# Reading a minibinder interface, edit by edit

The target is the bacterial UPF0102 protein BGO01_10970, or possibly one domain of it.

Target sequence: MSRRPGTDAEDQAARYLTQLGYTLVTRRFKAQKGEIDLVALDGDTLVFVEVKERLTGFSPEEAVGSRKVSRLISASQEYINKMEEYSRAVRFDVIAIDRDGLRHHIGSIEP

The site spans a target helix bearing S70, I73 and I80, a loop from E85 to A89, and the strand from V90 to F92, with K33, D42 and I109 nearby. A 91-residue minibinder meets it mainly through its first and third helices.

Starting binder sequence: MSEEEERERREEEAMEVLFRLVEAIEEGAPLEEVEAVIREMEAFPEEQQRFARRVFHGLLVKRGLLPSSGFISGPRELYRLAREAWERARR

The predicted pose of the binder on its target:
Amino acid sequence: MSRRPGTDAEDQAARYLTQLGYTLVTRRFKAQKGEIDLVALDGDTLVFVEVKERLTGFSPEEAVGSRKVSRLISASQEYINKMEEYSRAVRFDVIAIDRDGLRHHIGSIEP
Amino acid sequence: MSEEEERERREEEAMEVLFRLVEAIEEGAPLEEVEAVIREMEAFPEEQQRFARRVFHGLLVKRGLLPSSGFISGPRELYRLAREAWERARR
């Protein structure tokens, strides 16, 4: 039985955020122009989380092209409209996972 | 370039300006420098400015520079929030 890398990493990120006291609201929100890996609440702040995984020696922070940032923004706006979340502050986090561990980049939208 | 690609590029540029604004505040830059970055943000379309203000607020809440309650959206709110955070960062 083989594991799919993205699924395992998202589960690990979700457990990590829950241990930090975040409330997980949605996983794998599919928008017309992108997908959001995790949506959570950090107190009153709505947090959109991207999970990056590298199973090789490469750093997860060396992610693919800048197009991901605009797609994440578009997907988050779609989420906001659909769920009518018009009053909360918004934040974008990145969780990077590799063989060395998990790193949480709070308030970071990488290129 | 398509209109969609141009819109995506402007969204990324607005986020880059936003992060520079947060960095300037955290590093204790002179108020004049903070105000200059705010003027850069004001050059973007209003919808992009509005979204950026929500993200700006969330970033500063996490840093303890602004309270999490009471988000108020408006063109003058970016300056007010930035000024408040700047004053708190200096303490």

Every structure and binding outcome here comes from computation, and none from measurement. Edits are always in the binder, and each mutant is compared with the baseline, the best design so far.

## 1. H57R

Should I expect H57R to leave binding intact, or change it?

Prediction: Change it, for the better. In binder helix 3, histidine rests against target A89. Arginine keeps that contact and hydrogen-bonds to the backbone of target S87 and R88, probably helped by its longer reach. Binder R54 also gains a salt bridge with target E85. This mutant becomes the baseline.

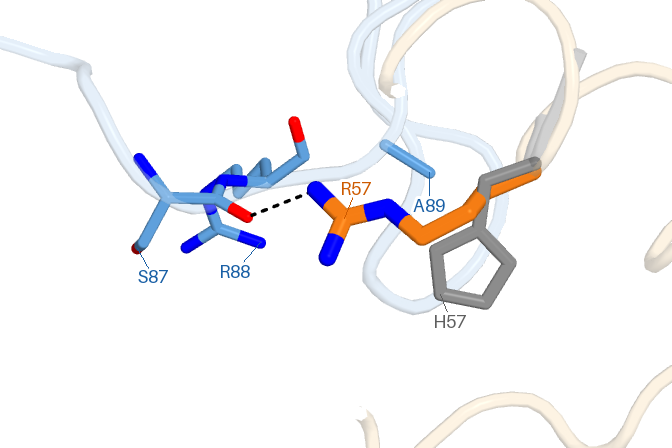
H57R beside target S87, R88 and A89, with the old side chain gray, the new one orange and target residues blue. Throughout, dashed lines are the polar contacts of just the one model drawn; some don't hold up in repeat predictions, and the text doesn't count them.

## 2. F19L

True or false: F19L is predicted to strengthen binding.

Prediction: False; binding gets much weaker. In binder helix 1, phenylalanine lies against target G107 and I109. Leucine yields no reliable bound structure, suggesting that greasiness alone cannot replace the flat ring.

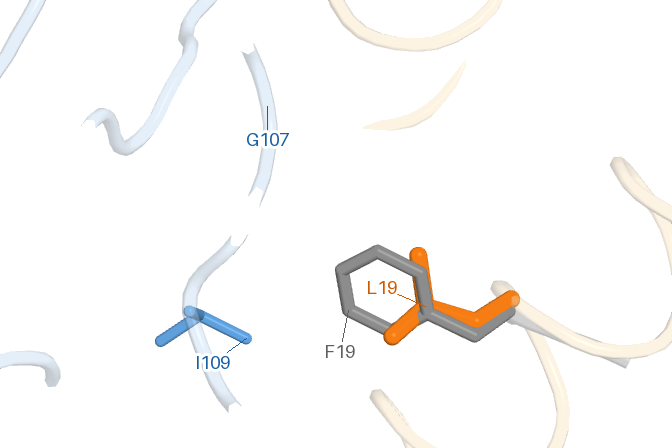
F19L overlaid on the baseline pose, near target G107 and I109.

## 3. E8M+E12T+L59A

What does E8M+E12T+L59A do to predicted affinity?

Prediction: Reduces it sharply. Methionine preserves position 8's contact with target S70, but threonine gives up E12's hydrogen bond to S70 and packing against V69. Alanine loses L59's contact with target G107, and binder K62 loses its salt bridge to target D42. Shorter side chains may be the problem, though no edit is isolated.

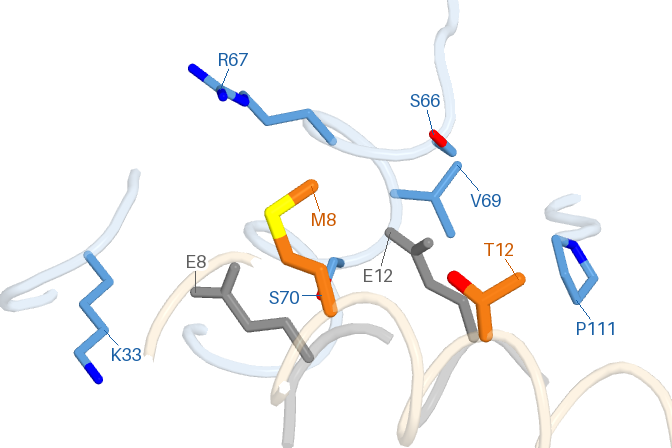
E12T and E8M near target K33, V69 and S70.

## 4. E8Y+F51T+R54W

In short, what is the expected effect of E8Y+F51T+R54W?

Prediction: Expected to diminish binding greatly. In the baseline, E8 touches target S70, F51 nestles against target I80, V90 and F92, and R54 hydrogen-bonds to the backbone of target E85 and R88. The mutant cannot be placed with confidence, and any of these edits could be responsible.

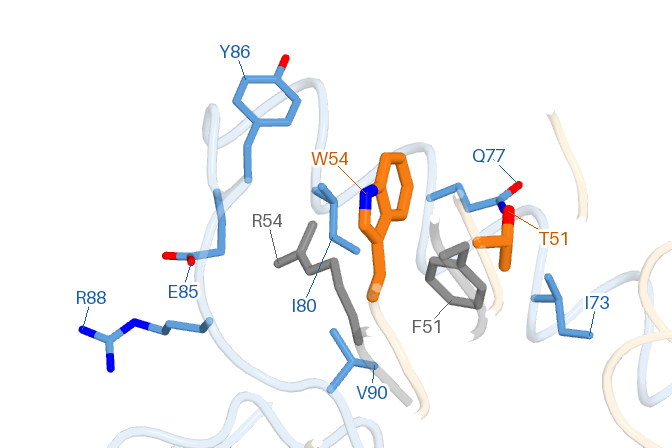
R54W and F51T overlaid on the baseline pose, near target I80, E85, R88 and V90.

## 5. F51T

Should I expect F51T alone to preserve binding, or change it?

Prediction: Change it, much for the worse. The helix 3 phenylalanine packs against target Q77, I80, V90 and F92, and with threonine no convincing complex emerges. A small polar residue probably leaves this mostly hydrophobic patch unfilled. This edit could account for the previous result by itself.

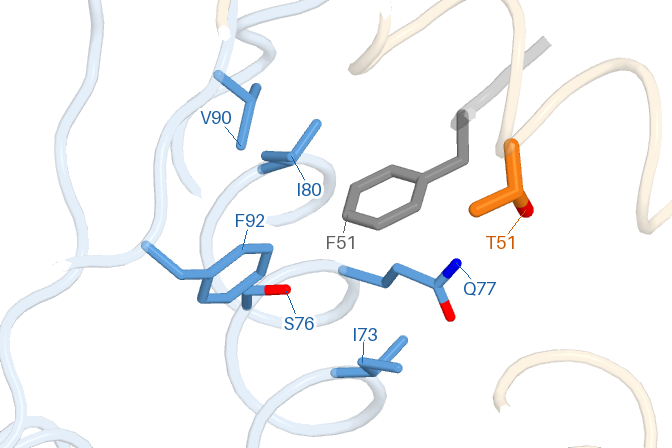
F51T overlaid on the baseline pose, near target Q77, I80, V90 and F92.

## 6. R54K

True or false: R54K improves predicted binding.

Prediction: False; binding is essentially unchanged. Lysine loses arginine's salt bridge to target E85 and hydrogen bonds to E85 and R88, but bonds to the backbone of Y86. The main-chain hydrogen bond with target V90 survives. Another long, positive donor apparently serves this loop too. The baseline keeps arginine.

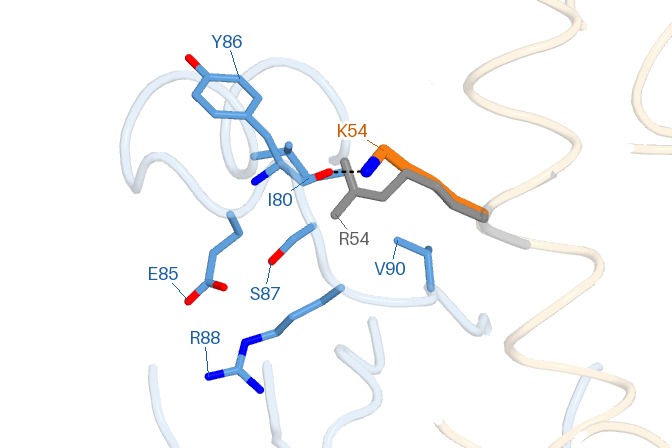
R54K beside target E85, Y86, R88 and V90.

## 7. R57F

What does R57F do to modelled affinity?

Prediction: Reduces it greatly, leaving no dependable pose. Phenylalanine cannot reproduce arginine's hydrogen bonds to the backbone of target S87 and R88, and its bulky ring may suit this polar loop poorly.

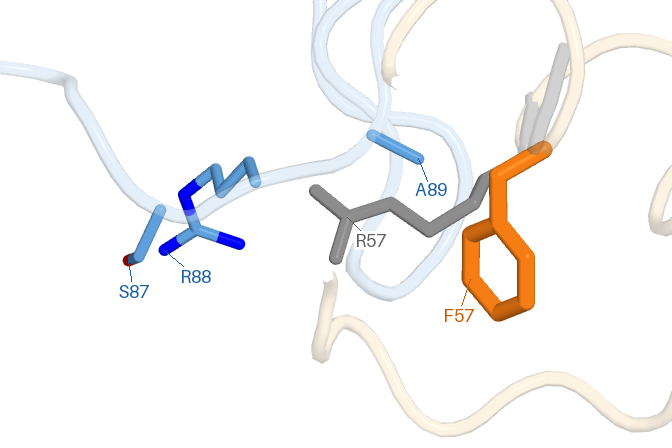
R57F near target S87, R88 and A89.

## 8. E4R+E11A+F19W

Briefly, what is the expected effect of E4R+E11A+F19W?

Prediction: Expected to diminish binding. All these edits lie in binder helix 1. E4R replaces a salt bridge to target K33 with neighboring like charges. Alanine only grazes target I73, where E11 packed, and tryptophan only skims target G107 and I109. Each change could contribute.

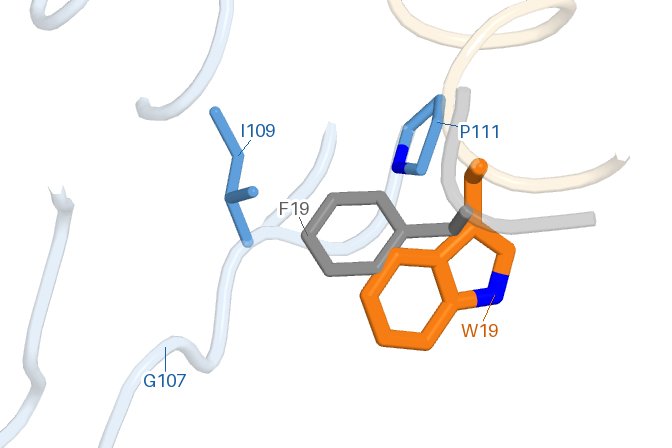
F19W near target G107, I109 and P111.

## 9. F19M+G58E

Should I expect F19M+G58E to leave binding intact?

Prediction: No; it changes much for the worse, with no trustworthy pose. Methionine removes the ring that meets target G107 and I109. In helix 3, G58 lightly brushes target T45, A89, V90 and R91, so glutamate may crowd them. The two effects cannot be separated.

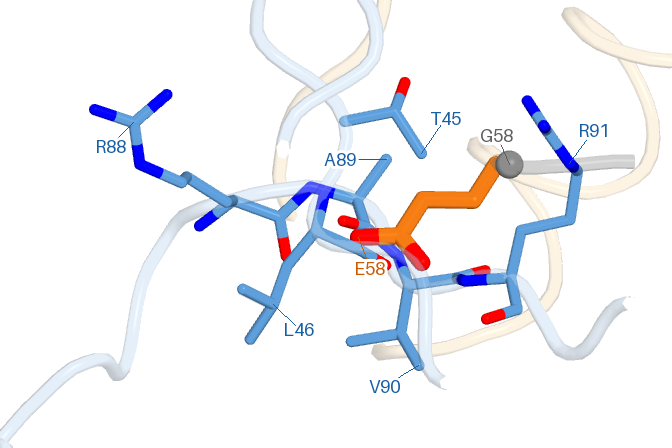
G58E overlaid on the baseline pose, near target T45, A89, V90 and R91.

## 10. E11T+E12K

True or false: E11T+E12K should strengthen binding.

Prediction: False; binding gets far weaker. Threonine makes only slight contact with target I73, where E11 packed. Lysine abandons E12's packing on target V69 and hydrogen bond to S70, touching P111 instead. The binder's hold on the target helix seems to loosen, through either edit or both.

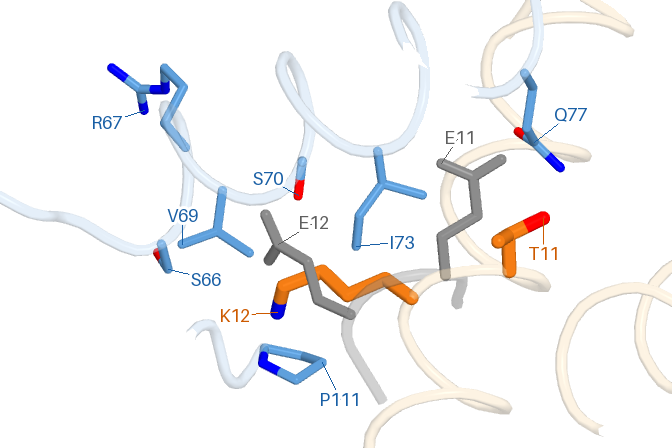
E12K and E11T near target V69, S70, I73 and P111.

## 11. R50K+V61A+E87R

What does R50K+V61A+E87R do to computed affinity?

Prediction: Raises it. Binder positions 50, in helix 3, and 87, in helix 4, make no lasting target contact before or after, while alanine drops V61's faint touch on target T45. The contacts do not explain the gain. All three edits enter the baseline.

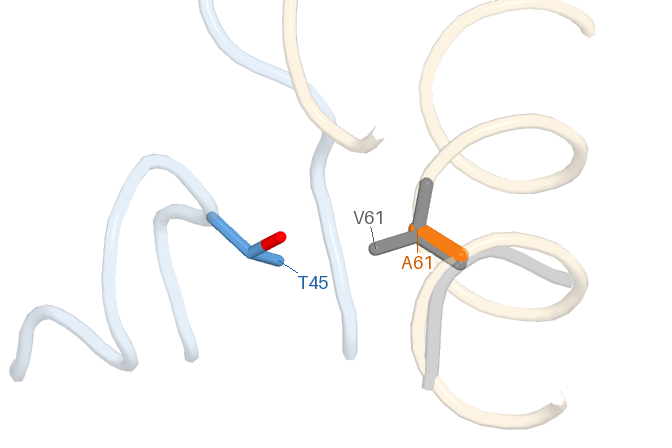
V61A near target T45.

## 12. R54Y+S68Y

Could you tell me the expected effect of R54Y+S68Y?

Prediction: Expected to diminish binding severely. The binder adopts a different pose. Position 54 leaves the target's E85 loop and V90 for G101 and L102. Loop position 68, formerly just brushing target D44, T45 and A89, meets H104. Losing arginine's bonds may release the original pose, though S68Y could contribute.

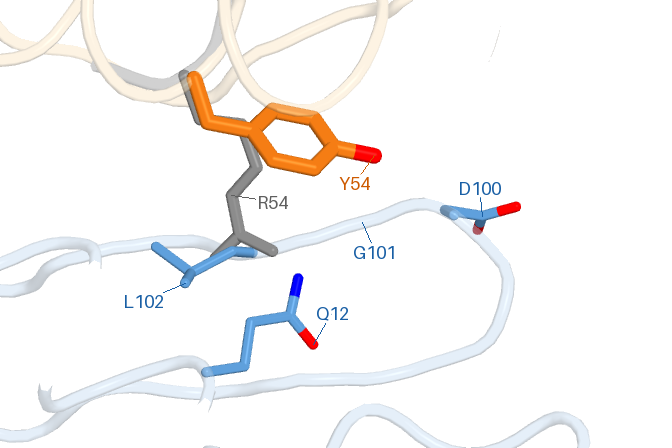
R54Y with the old binder overlaid on the new pose, near target D100, G101 and L102.

## 13. E4R+F19Y+R54M

Should I expect E4R+F19Y+R54M to maintain binding, or alter it?

Prediction: Alter it, much for the worse. E4R forfeits the salt bridge with target K33, and the ring at 19 shifts from target I109 to E110 and P111. Methionine retains packing on target Y86 and V90 but loses R54's bonds to E85 and R88. Lost polar contacts are a plausible, unisolated cause.

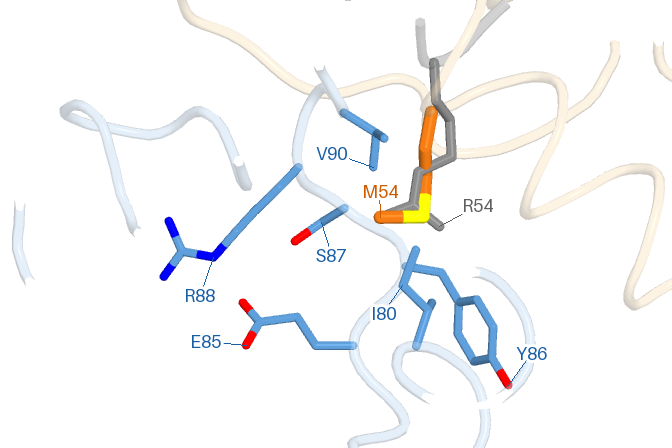
R54M beside target E85, Y86, R88 and V90.

## 14. R54Q+R57Q

True or false: R54Q+R57Q tightens predicted binding.

Prediction: False; binding gets weaker. Q54 keeps the hydrogen bonds to the backbone of target E85 and R88, but not the salt bridge. Q57 still touches target A89 but loses the bond to S87. Neutral, shorter donors seem to replace this arginine pair only partly.

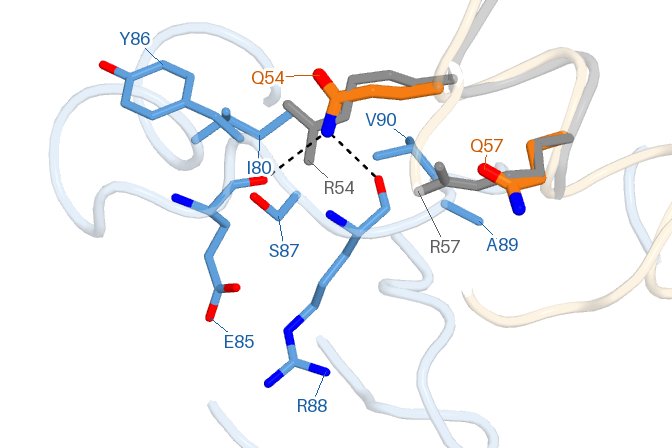
R54Q and R57Q along target E85, S87, R88 and A89.

## 15. F19W

What does F19W alone do to predicted affinity?

Prediction: Reduces it. Phenylalanine sits against target I109, whereas tryptophan meets P111 instead. The larger ring system may not fit the same spot, so being aromatic appears insufficient.

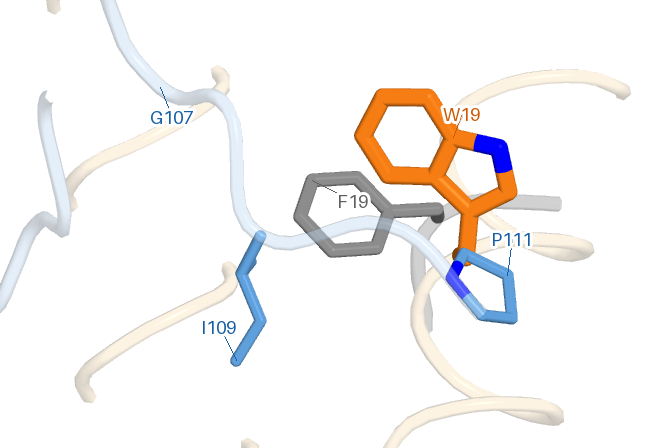
F19W beside target G107, I109 and P111.

## 16. F19Y+E23R

What is the expected effect of F19Y+E23R?

Prediction: Expected to enhance binding. Tyrosine holds phenylalanine's contact with target I109, consistent with their similar rings. Position 23, also in helix 1, has no persistent target contact either way. The contacts leave the gain unexplained, and neither edit can claim it alone. Both join the baseline.

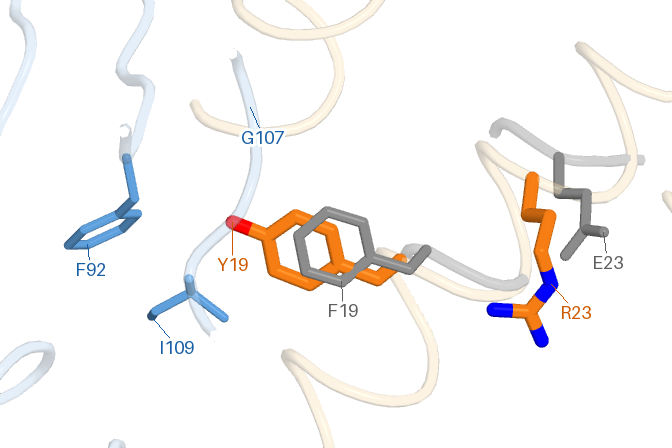
F19Y and E23R with target F92, G107 and I109.

## 17. R54L

Should I expect R54L to leave binding as it is?

Prediction: No; it becomes much worse. Leucine retains packing and the main-chain bond with target V90, but loses contact with Y86 and the hydrogen bonds to E85 and R88. Since lysine is tolerated, the likely need is a long side chain able to bond to the loop backbone.

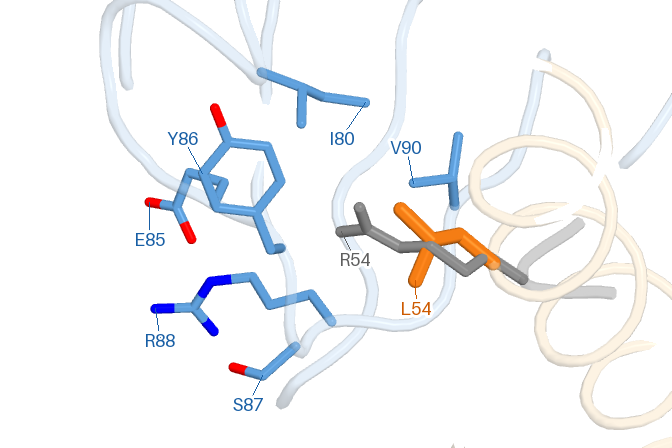
R54L near target E85, Y86, R88 and V90.

## 18. E11Q+F51Y

True or false: E11Q+F51Y is expected to strengthen binding.

Prediction: False; binding gets much weaker, and no credible complex forms. E11 has only glancing contact with target I73 and Q77, whereas F51 packs against target Q77, I80, V90 and F92. Burying tyrosine's hydroxyl there is the likelier cause, though E11Q is not ruled out.

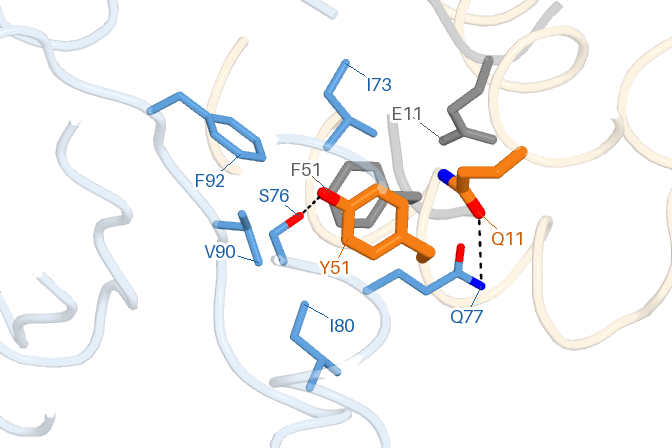
F51Y and E11Q overlaid on the baseline pose, near target I73, Q77, I80 and F92.

## 19. E11F+L59V

What does E11F+L59V do to modelled affinity?

Prediction: Leaves it about the same. Phenylalanine packs against target I73 and Q77, which E11 only brushes, while valine loosens L59's contact with target R91 and G107. Binder R63 gains a hydrogen bond to the backbone of target I106. Gains and losses may cancel. The baseline stays.

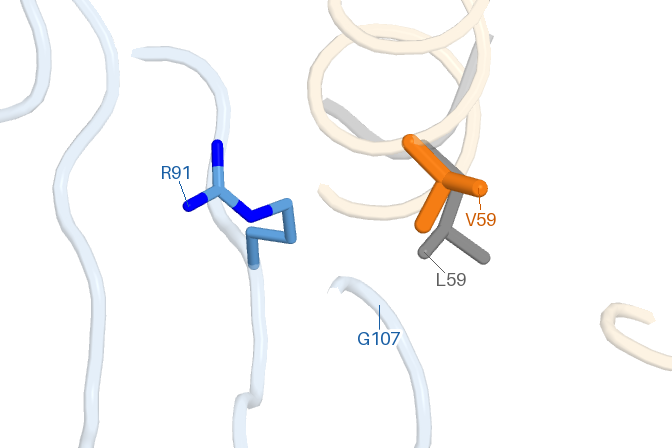
L59V beside target R91 and G107.

## The resulting design

The best design is mutant 16, carrying F19Y+E23R+R50K+H57R+V61A+E87R. It is predicted to bind far better than the start, with a confidently modelled interface.

Final binder sequence: MSEEEERERREEEAMEVLYRLVRAIEEGAPLEEVEAVIREMEAFPEEQQKFARRVFRGLLAKRGLLPSSGFISGPRELYRLAREAWRRARR

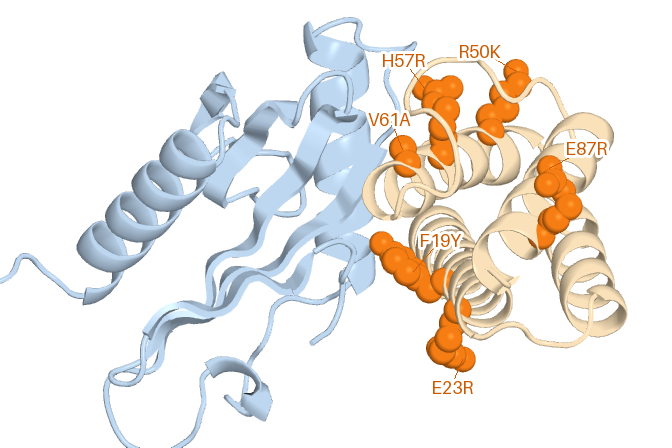
The final complex, with the target pale blue, the binder pale orange and side chains that differ from the start as orange spheres.

## What this target wants

The predictions favor phenylalanine at binder position 51, against the hydrophobic patch of target I80, V90 and F92. Along the target's E85 to A89 loop, they favor long, positive hydrogen-bond donors: arginine or lysine at binder 54 and arginine at 57. Binder position 19 suits phenylalanine or tyrosine against target I109.

Around this core, the best model pairs binder E4 and E8 with target K33, and binder K62 with target D42. Binder E12 and M15 rest on the target helix, and L59 meets target R91 and G107. Support for these is less direct, since none is edited alone.

The predictions argue against threonine at binder 51, hydrophobic replacements at 54 or 57, and leucine or tryptophan at 19. Tyrosine at 51, glutamate at 58, arginine at 4 and replacing E12 also deserve caution, though each fares poorly only in combination with other edits.